The target is a putative dihydrodipicolinate reductase domain protein from Corynebacterium. Its site is built mostly of loops, with smaller contributions from helices and strands.

Target sequence: MRIAVIGATGKAGKLIVQEAVNRSHEVTAISRRPHPNTPAQHTLVKNVTDLTTTDFKAVDVVISALGSQQIVELTTHLGQILSGTDTRLVVIGGTGTLYTTPARTERLVDSPNFPAEYRKYAEAHAAASASLRGITGLKWTAISPAANFLPDAPARHDYEFAGDVFTVGASGISEISYADYASALVDEVENTTGAYIGEQISVRNR

Starting binder sequence: SYMERAARNFQAVVDGEPNPAKRAFLAELYALRMRVELEEAAAAGQPPREVRRDLRVLRRFERYAERVMRQQ

Modelled complex:
């Protein structure tokens, strides 16, 4: 597939690029600044706000691995330029966007016990995902990682997708490594059924 | 005894979390998760005696979670 990765210089973004390249996808790494050591076959140096619909004319899927404080504005822009096109937008969702129970009355970030140091960041990710719902004609998916999103843990190659309600694996924990998350994200990019278009979903180790 | 194993595993994860705020959050979250599991099992026809047993396990874990949250 022809895949563009935005935020390709971040830790998650680099792993996503590597995984997609390892699976023989044609990858364009997009960054604000030149990035000489990417395994991507193509690079585009451009600010997200300067990207246009034409930049993605030959792209099947755009993966957004942004970690910016401006994530709401940047995500909304990506959604707007991809609206009405056949190009899918897949974003790294925030774990805080998951609902605590199937009643869907409270998200993790809404809990008064949600760690205060992460609240602003988690609220921004929730708002970014919410902005995509308002964009008509957009093929989007948000994939939230687990409650423990582990930058340096080894890949277990053992994960499963879940819906938008918080779940735990067989060990009684909610975790996933960045390596396994990158693998799961590319699995969903390869899923052409359309089952999760317009959806927020999650992934964690089994 | 699934609920008993879940309670032990959840407690092990909570006890092993070094960040106090995250520890309290996980305790609350796992208690909510156990309550959902109990309610779903009851709705799926779990016998009332088994529901009562699992409710006792859940309430014991909820007391543990309250202790963890107070240590904040």
């Amino acid at each position: 597939m022809r895949i563009a990765v935005i935020g390709a210089t971040g830790k998650a973004g680099k792993l996503i690029v590597q995984e997609a390249v390892n699976r023989s996808h044609e990858v364009t790494a997009i960054s604000r600044r030149p990035h000489p050591n990417t395994p991507a076959q193509h690079t585009l140096v451009k600010n997200v706000t300067d990207l246009t619909t034409t930049d993605f004319k030959a792209v099947d899927v755009v993966i957004s691995a942004l970690g910016s404080q401006q994530i709401v504005e940047l995500t909304t822009h990506l959604g707007q330029i991809l609206s009405g096109t056949d190009t899918r937008l897949v974003v790294i969702g925030g774990t805080g966007t998951l609902y605590t129970t199937p009643a869907r009355t409270e998200r993790l970030v809404d809990s008064p016990n949600f760690p205060a140091e992460y609240r602003k960041y988690a609220e921004a990710h929730a708002a970014a995902s919410a902005s995509l719902r308002g964009i008509t004609g957009l093929k989007w998916t948000a994939i939230s990682p687990a409650a423990n999103f582990l930058p340096d843990a080894p890949a277990r190659h053992d994960y499963e997708f879940a819906g938008d309600v918080f779940t735990v694996g067989a060990s009684g924990i909610s975790e996933i490594s960045y390596a396994d998350y990158a693998s799961a994200l590319v699995d969903e990019v390869e899923n052409t059924t359309g089952a999760y278009i317009g959806e927020q979903i999650s992934v964690r180790n089994r | 005894s699934y609920m008993e194993r879940a309670a032990r595993n959840f407690q092990a994860v909570v006890d092993g979390e070094p960040n106090p705020a995250k520890r309290a959050f996980l305790a609350e979250l796992y208690a909510l998760r156990m309550r959902v599991e109990l309610e779903e099992a009851a709705a799926a026809g779990q016998p009332p005696r088994e529901v009562r047993r699992d409710l006792r396990v859940l309430r014991r874990f909820e007391r543990y979670a309250e202790r963890v949250m107070r240590q904040q």

The binder is a helical minibinder of 72 residues, so every higher residue number below belongs to the target. All structures and binding outcomes are computational predictions, and none has been measured. Each candidate carries one or two replacements in the binder and is compared with the template, the best design up to that point.

The first candidate, p.Tyr30Trp + p.Arg33Tyr, is predicted to bind far worse than the starting design. In helix 2 of the template, Tyr30 rests against target Phe166 and Val168, while Arg33 hydrogen-bonds to the Phe166 backbone and contacts Thr167. The candidate cannot be placed reliably on the target. The new rings may fit this loop poorly, but their effects cannot be separated. The template stays unchanged.

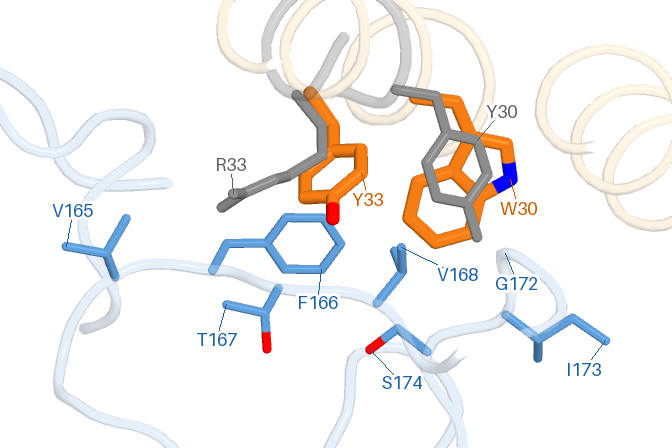
The p.Tyr30Trp + p.Arg33Tyr replacements beside target Phe166, Thr167 and Val168, with old side chains gray, new ones orange and target residues blue. Here and below, any dashes link polar atoms that lie close in one sampled model; the text counts only contacts that most of the models share.

With p.Asn9His + p.Lys22Leu, the design is predicted to bind much more weakly, and the pair is dropped. Asn9 in helix 1 originally touches target Ser171, and Lys22 in helix 2 hydrogen-bonds to target Asn148. A leucine side chain cannot form that bond, which may contribute, although the candidate yields no dependable pose in which to examine either change.

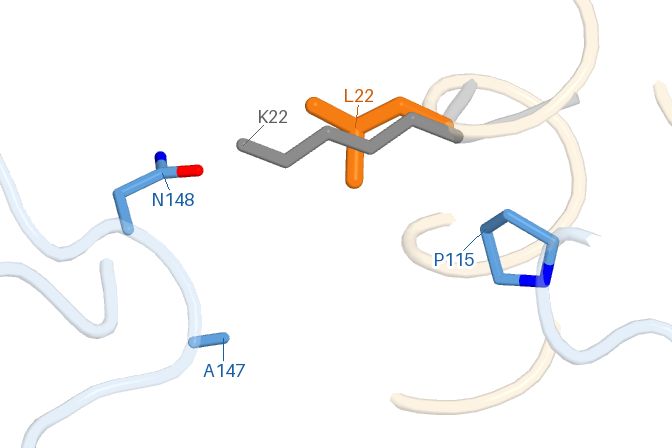
The p.Lys22Leu replacement, laid onto the template's pose, near target Pro115, Ala147 and Asn148.

The single replacement p.Phe25His is predicted to be severely damaging and is not kept. Phe25 projects from helix 2 onto target Leu108, Ser111, Asn113, Phe114 and Pro115, whereas the histidine candidate has no well-defined binding mode. This partly hydrophobic patch probably suits a nonpolar phenyl ring better than a smaller, polar imidazole.

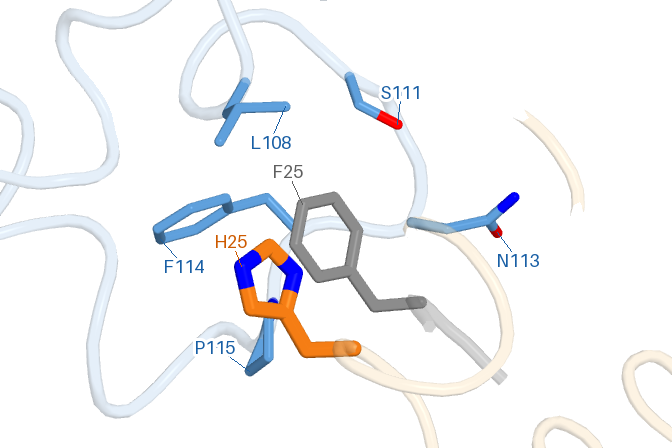
The p.Phe25His replacement among target Leu108, Ser111, Asn113, Phe114 and Pro115.

Candidate p.Val13Gln is predicted to bind better. Val13 in helix 1 only packs against target Ile173. Glutamine keeps that contact and adds a hydrogen bond to the backbone of target Gly172, suggesting that a longer side chain with an amide tip can use polar groups that valine cannot. This candidate becomes the template.

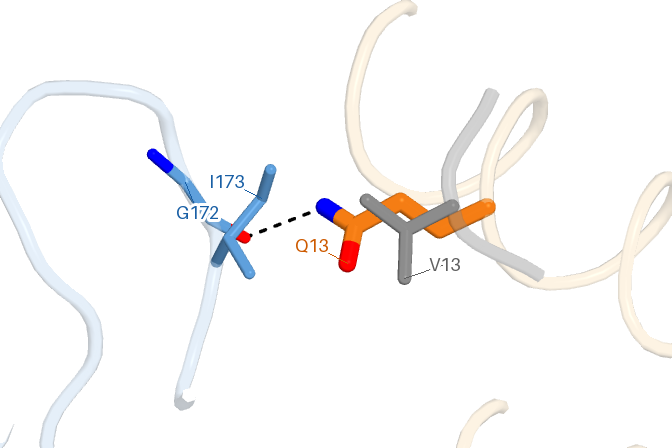
The p.Val13Gln replacement next to target Gly172 and Ile173.

Adding p.Leu29Val + p.Gln46Arg gives a design predicted to bind far more tightly. Val29 in helix 2 touches target Leu108 and Phe166, as leucine does, and loop position 46 has no stable target contact with either side chain. The binder as a whole, however, shifts. Gln13 exchanges its bond to Gly172 for one to target Glu175 and packs against Asn148, and Ala21 reaches target Glu117, while Phe10 leaves Gly172 and Phe25 leaves Leu108. The shorter valine may let the helices settle differently, but neither replacement is tested alone. Both are carried forward.

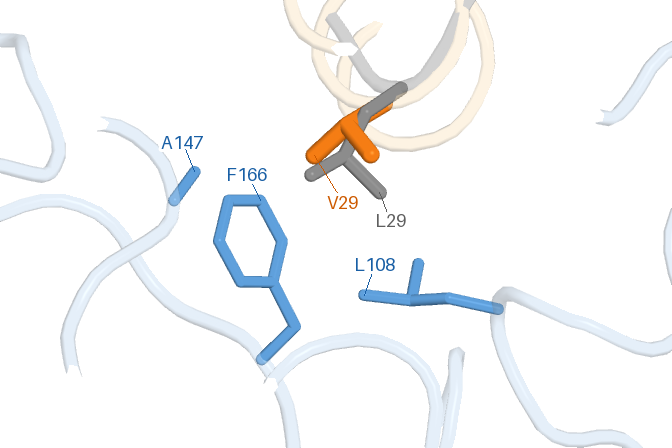
The p.Leu29Val replacement near target Leu108, Ala147 and Phe166, with the old binder laid onto the new pose.

In helix 1, p.Phe10Pro + p.Gln13Asn is predicted to be tolerated, with no clear gain. Pro10 contacts target Gly172 and Ile173 in place of the phenylalanine's contact with Val168. Asn13 retains the Glu175 bond and Ile173 packing and also hydrogen-bonds to Asn148. Elsewhere, Asn9 bonds to the Ser171 backbone and Tyr30 reaches Ile173. Either amide appears serviceable at position 13, and the added contacts may offset the usual cost of proline in a helix. The template keeps Phe10 and Gln13.

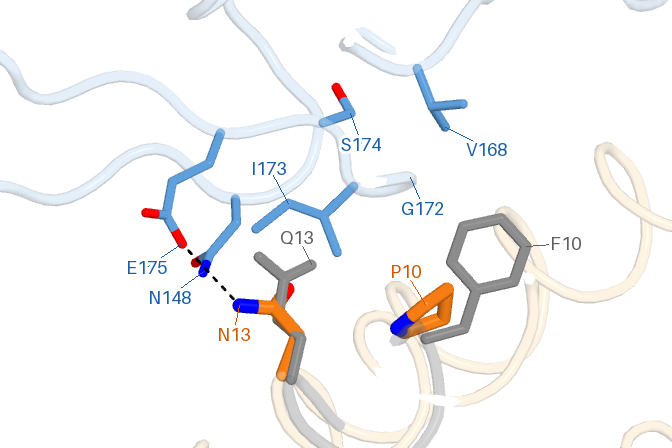
The p.Phe10Pro + p.Gln13Asn replacements with target Asn148, Val168, Gly172, Ile173 and Glu175.

For p.Tyr30Phe + p.Arg35Glu, both in helix 2, the prediction is far worse binding. In the current template, Tyr30 packs against target Phe166 and Val168 and hydrogen-bonds to the Ser174 backbone. Phe30 lacks the hydroxyl and only grazes the two hydrophobic residues. The binder moves, Gln13 returns from Glu175 and Asn148 to Gly172, and Ala21 loses Glu117. The hydroxyl plausibly helps hold the template's pose, although the charge reversal at position 35 could matter even without a steady target contact. Neither replacement is retained.

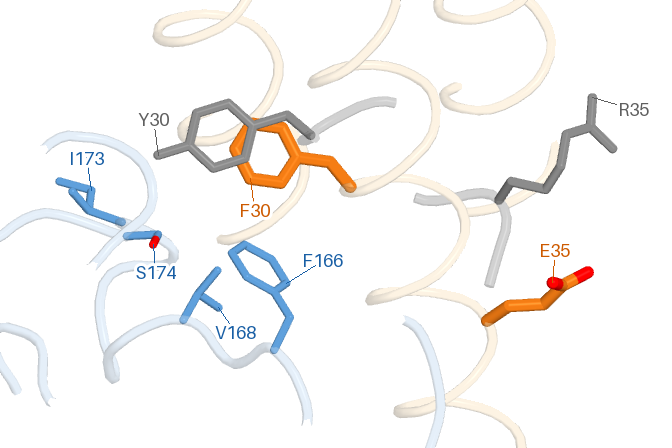
The p.Tyr30Phe + p.Arg35Glu replacements, shown with target Phe166, Val168, Ile173 and Ser174.

The candidate carrying p.Ala21Arg + p.Glu28His is predicted to bind more weakly and is set aside. In helix 2, Ala21 lies against target Glu117 and Tyr118, and arginine trades this packing for a salt bridge to Glu117. His28 contacts target Asn113, Phe114 and Pro115 but lacks the glutamate's hydrogen bond to Ser111. Binder Leu32 and Met69 also gain contacts with Thr100 and Pro115, respectively. These additions apparently do not repay the lost packing or hydrogen bond.

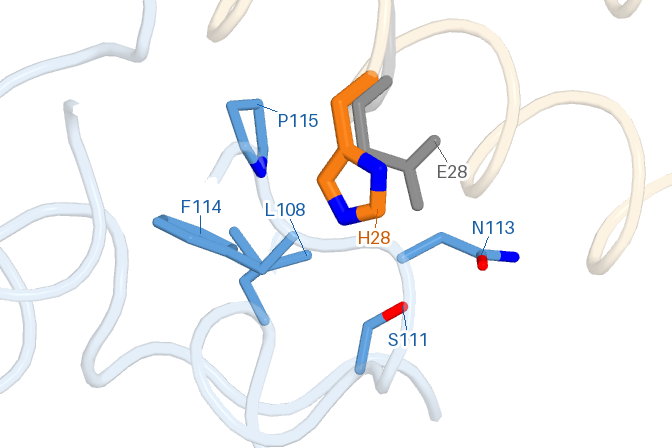
The p.Glu28His replacement beside target Ser111, Asn113, Phe114 and Pro115.

The pair p.Phe10Ala + p.Val36Tyr is predicted to be advantageous. Ala10 gives up the contact with target Val168 and only brushes Ile173. In helix 2, Tyr36 spans target Thr101 and Pro102, where the template's valine reaches Thr101 alone. Asn9 gains a bond to the Ser171 backbone, Phe25 packs against Pro115, and Tyr30 meets Ile173. Aromatic rings often pack well on proline, and less bulk at position 10 may let neighbouring residues approach, so either change could be responsible. Both enter the template.

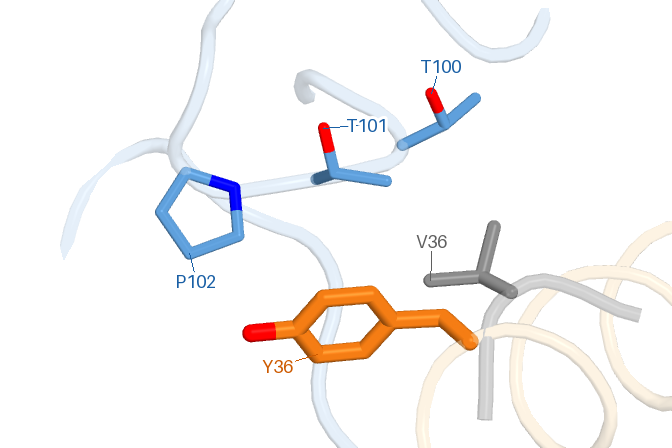
The p.Val36Tyr replacement near target Thr100, Thr101 and Pro102.

At the binder's C terminus, p.Gln72Ala leaves predicted binding essentially unchanged. Gln72 makes only glancing contact with target Pro115 and Ala116, and alanine makes none that persists, consistent with a peripheral position. The template retains glutamine.

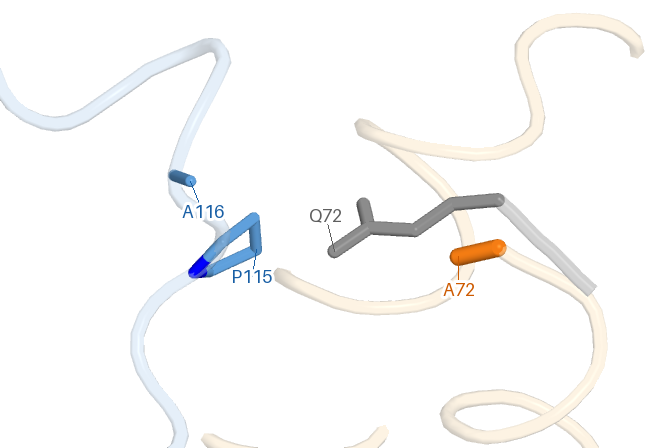
The p.Gln72Ala replacement with target Pro115 and Ala116.

On its own, p.Arg33Leu is predicted to be damaging. Arg33 lies along target Phe166, Thr167 and Val168 and hydrogen-bonds to the Phe166 backbone. Leucine keeps the packing against Phe166 and Val168 but loses the bond and the Thr167 contact. Further away, Ala21 loses Tyr118 and Tyr30 stops packing against Ser174, while Leu32 gains Thr100. The long, charged arginine seems to seat helix 2 better, although the cost cannot be assigned to any one contact. Arg33 stays.

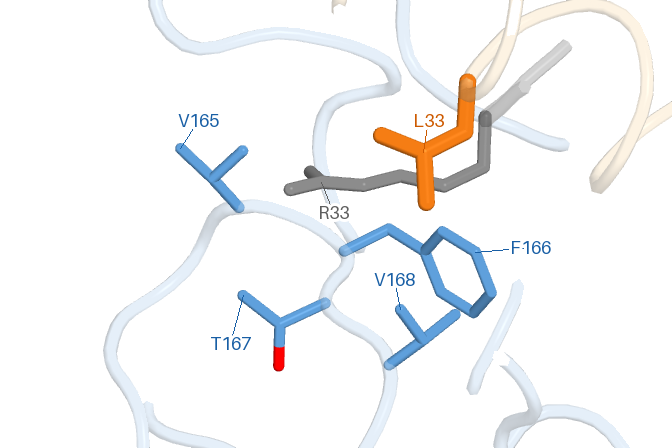
The p.Arg33Leu replacement alongside target Val165, Phe166, Thr167 and Val168.

Candidate p.Ala21Gly + p.Leu26Glu is predicted to bind worse and is not adopted. Gly21 loses the alanine's packing against target Glu117 and Tyr118 and scarcely reaches Pro115. Leu26, also in helix 2, covers target Ala147 and Asn148, whereas glutamate only skims Asn148. Lys22 loses its packing there too, though Phe25 regains Leu108. Likely costs include reduced nonpolar contact, a charge in place of leucine, and the tendency of glycine to loosen a helix.

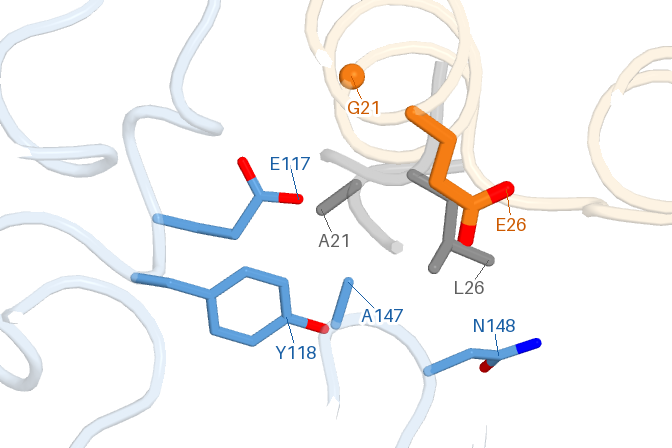
The p.Ala21Gly + p.Leu26Glu replacements near target Glu117, Tyr118, Ala147 and Asn148.

At the same positions, p.Ala21Tyr + p.Leu26Asp gives weaker predicted binding, leaving the template as it is. Tyr21 preserves the contacts with target Glu117 and Tyr118, but Asp26 hardly reaches Ala147. Lys22 leaves Asn148 to bond with the Ala147 backbone, and Phe25 loses its Ala147 contact. Together with the preceding candidate, this suggests that an acid is a poor substitute for Leu26, although position 21 changes in both cases.

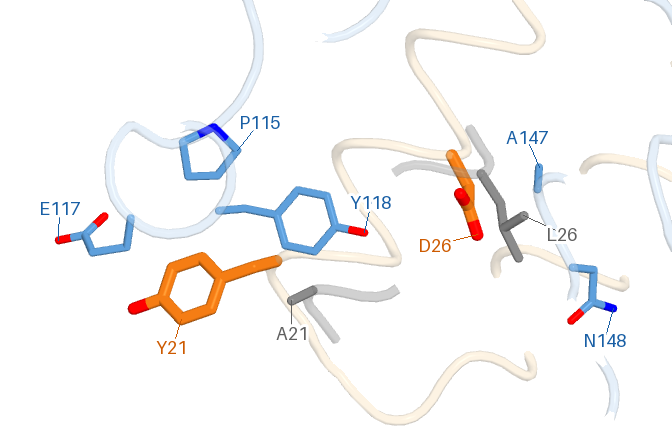
The p.Ala21Tyr + p.Leu26Asp replacements with target Pro115, Glu117, Tyr118, Ala147 and Asn148.

The combination p.Arg5Glu + p.Tyr30Lys is predicted to be highly damaging and is discarded. Arg5 in helix 1 has only marginal contact with target Ala170 and Ser171, while Tyr30 packs against Val168, Ile173 and Ser174 and bonds to the Ser174 backbone. No reliable complex emerges for the candidate. Loss of tyrosine is the likelier cause, since the candidates with tryptophan or phenylalanine here also fare very poorly, but each includes a second replacement.

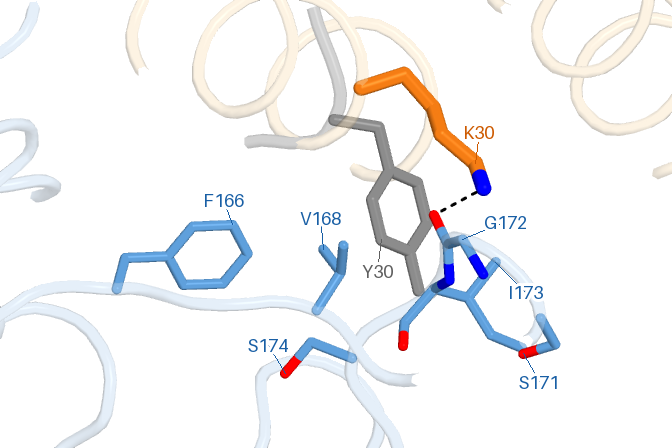
The p.Tyr30Lys replacement among target Phe166, Val168, Ile173 and Ser174.

With p.Glu37Gly, the design is predicted to bind about as well as the template, which is kept. Glu37 in helix 2 only grazes target Val168, and glycine has no lasting contact. Arg33 loses its Phe166 backbone bond and its Thr167 contact at no evident cost, suggesting that those losses alone do not explain the p.Arg33Leu result.

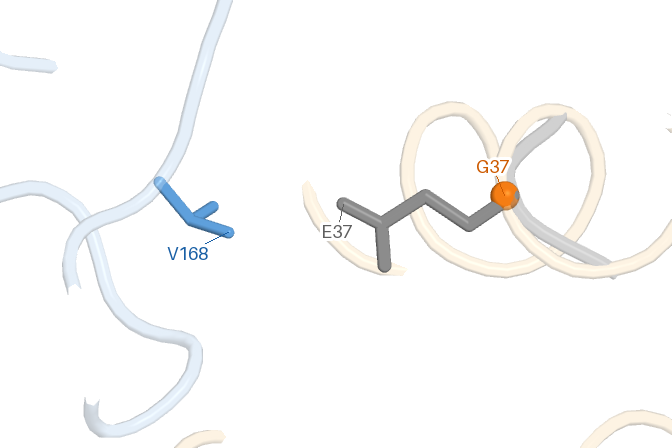
The p.Glu37Gly replacement near target Val168.

The best design overall is p.Phe10Ala + p.Val13Gln + p.Leu29Val + p.Val36Tyr + p.Gln46Arg. It is predicted to bind far better than the starting design, with a confidently modelled interface.

Final binder sequence: SYMERAARNAQAQVDGEPNPAKRAFLAEVYALRMRYELEEAAAAGRPPREVRRDLRVLRRFERYAERVMRQQ

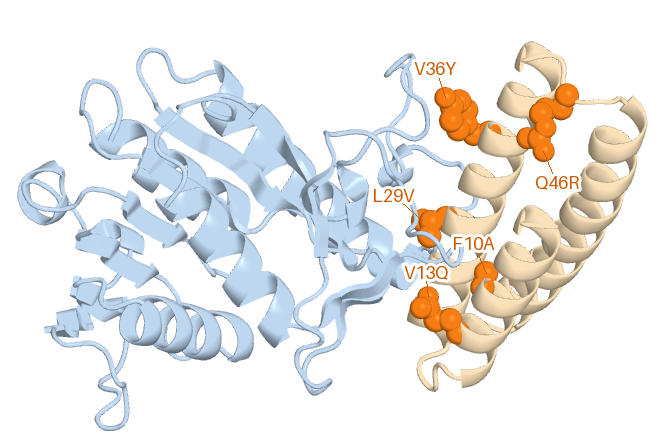
The final complex, with the target pale blue, the binder pale orange and side chains that differ from the start as orange spheres.

For this target, the predictions favor a binder whose helix 2 presents a largely nonpolar face. Phe25 supplies a phenyl ring for the patch around target Phe114, Pro115 and Tyr118, Leu26 covers Ala147 and Asn148, and the compact Val29 meets Leu108 and Phe166. Tyr30 provides both a ring for target Val168 and Ile173 and a hydroxyl for the Ser174 backbone. Polar side chains surround this face: an amide at position 13 for target Glu175, Lys22 for Asn148, Glu28 for Ser111, and Arg33 along Phe166 to Val168. Alanine at position 10 and tyrosine at position 36 are favored as a pair, as are Val29 and Arg46.

The predictions argue most directly against histidine at position 25 and leucine at position 33. On the less certain evidence of paired replacements, they also disfavor replacing Tyr30, placing an acid at position 26, removing the hydrogen-bonding groups of Lys22 or Glu28, and exchanging Ala21 for glycine, arginine or tyrosine. The side chains at binder positions 37 and 72 appear to contribute little.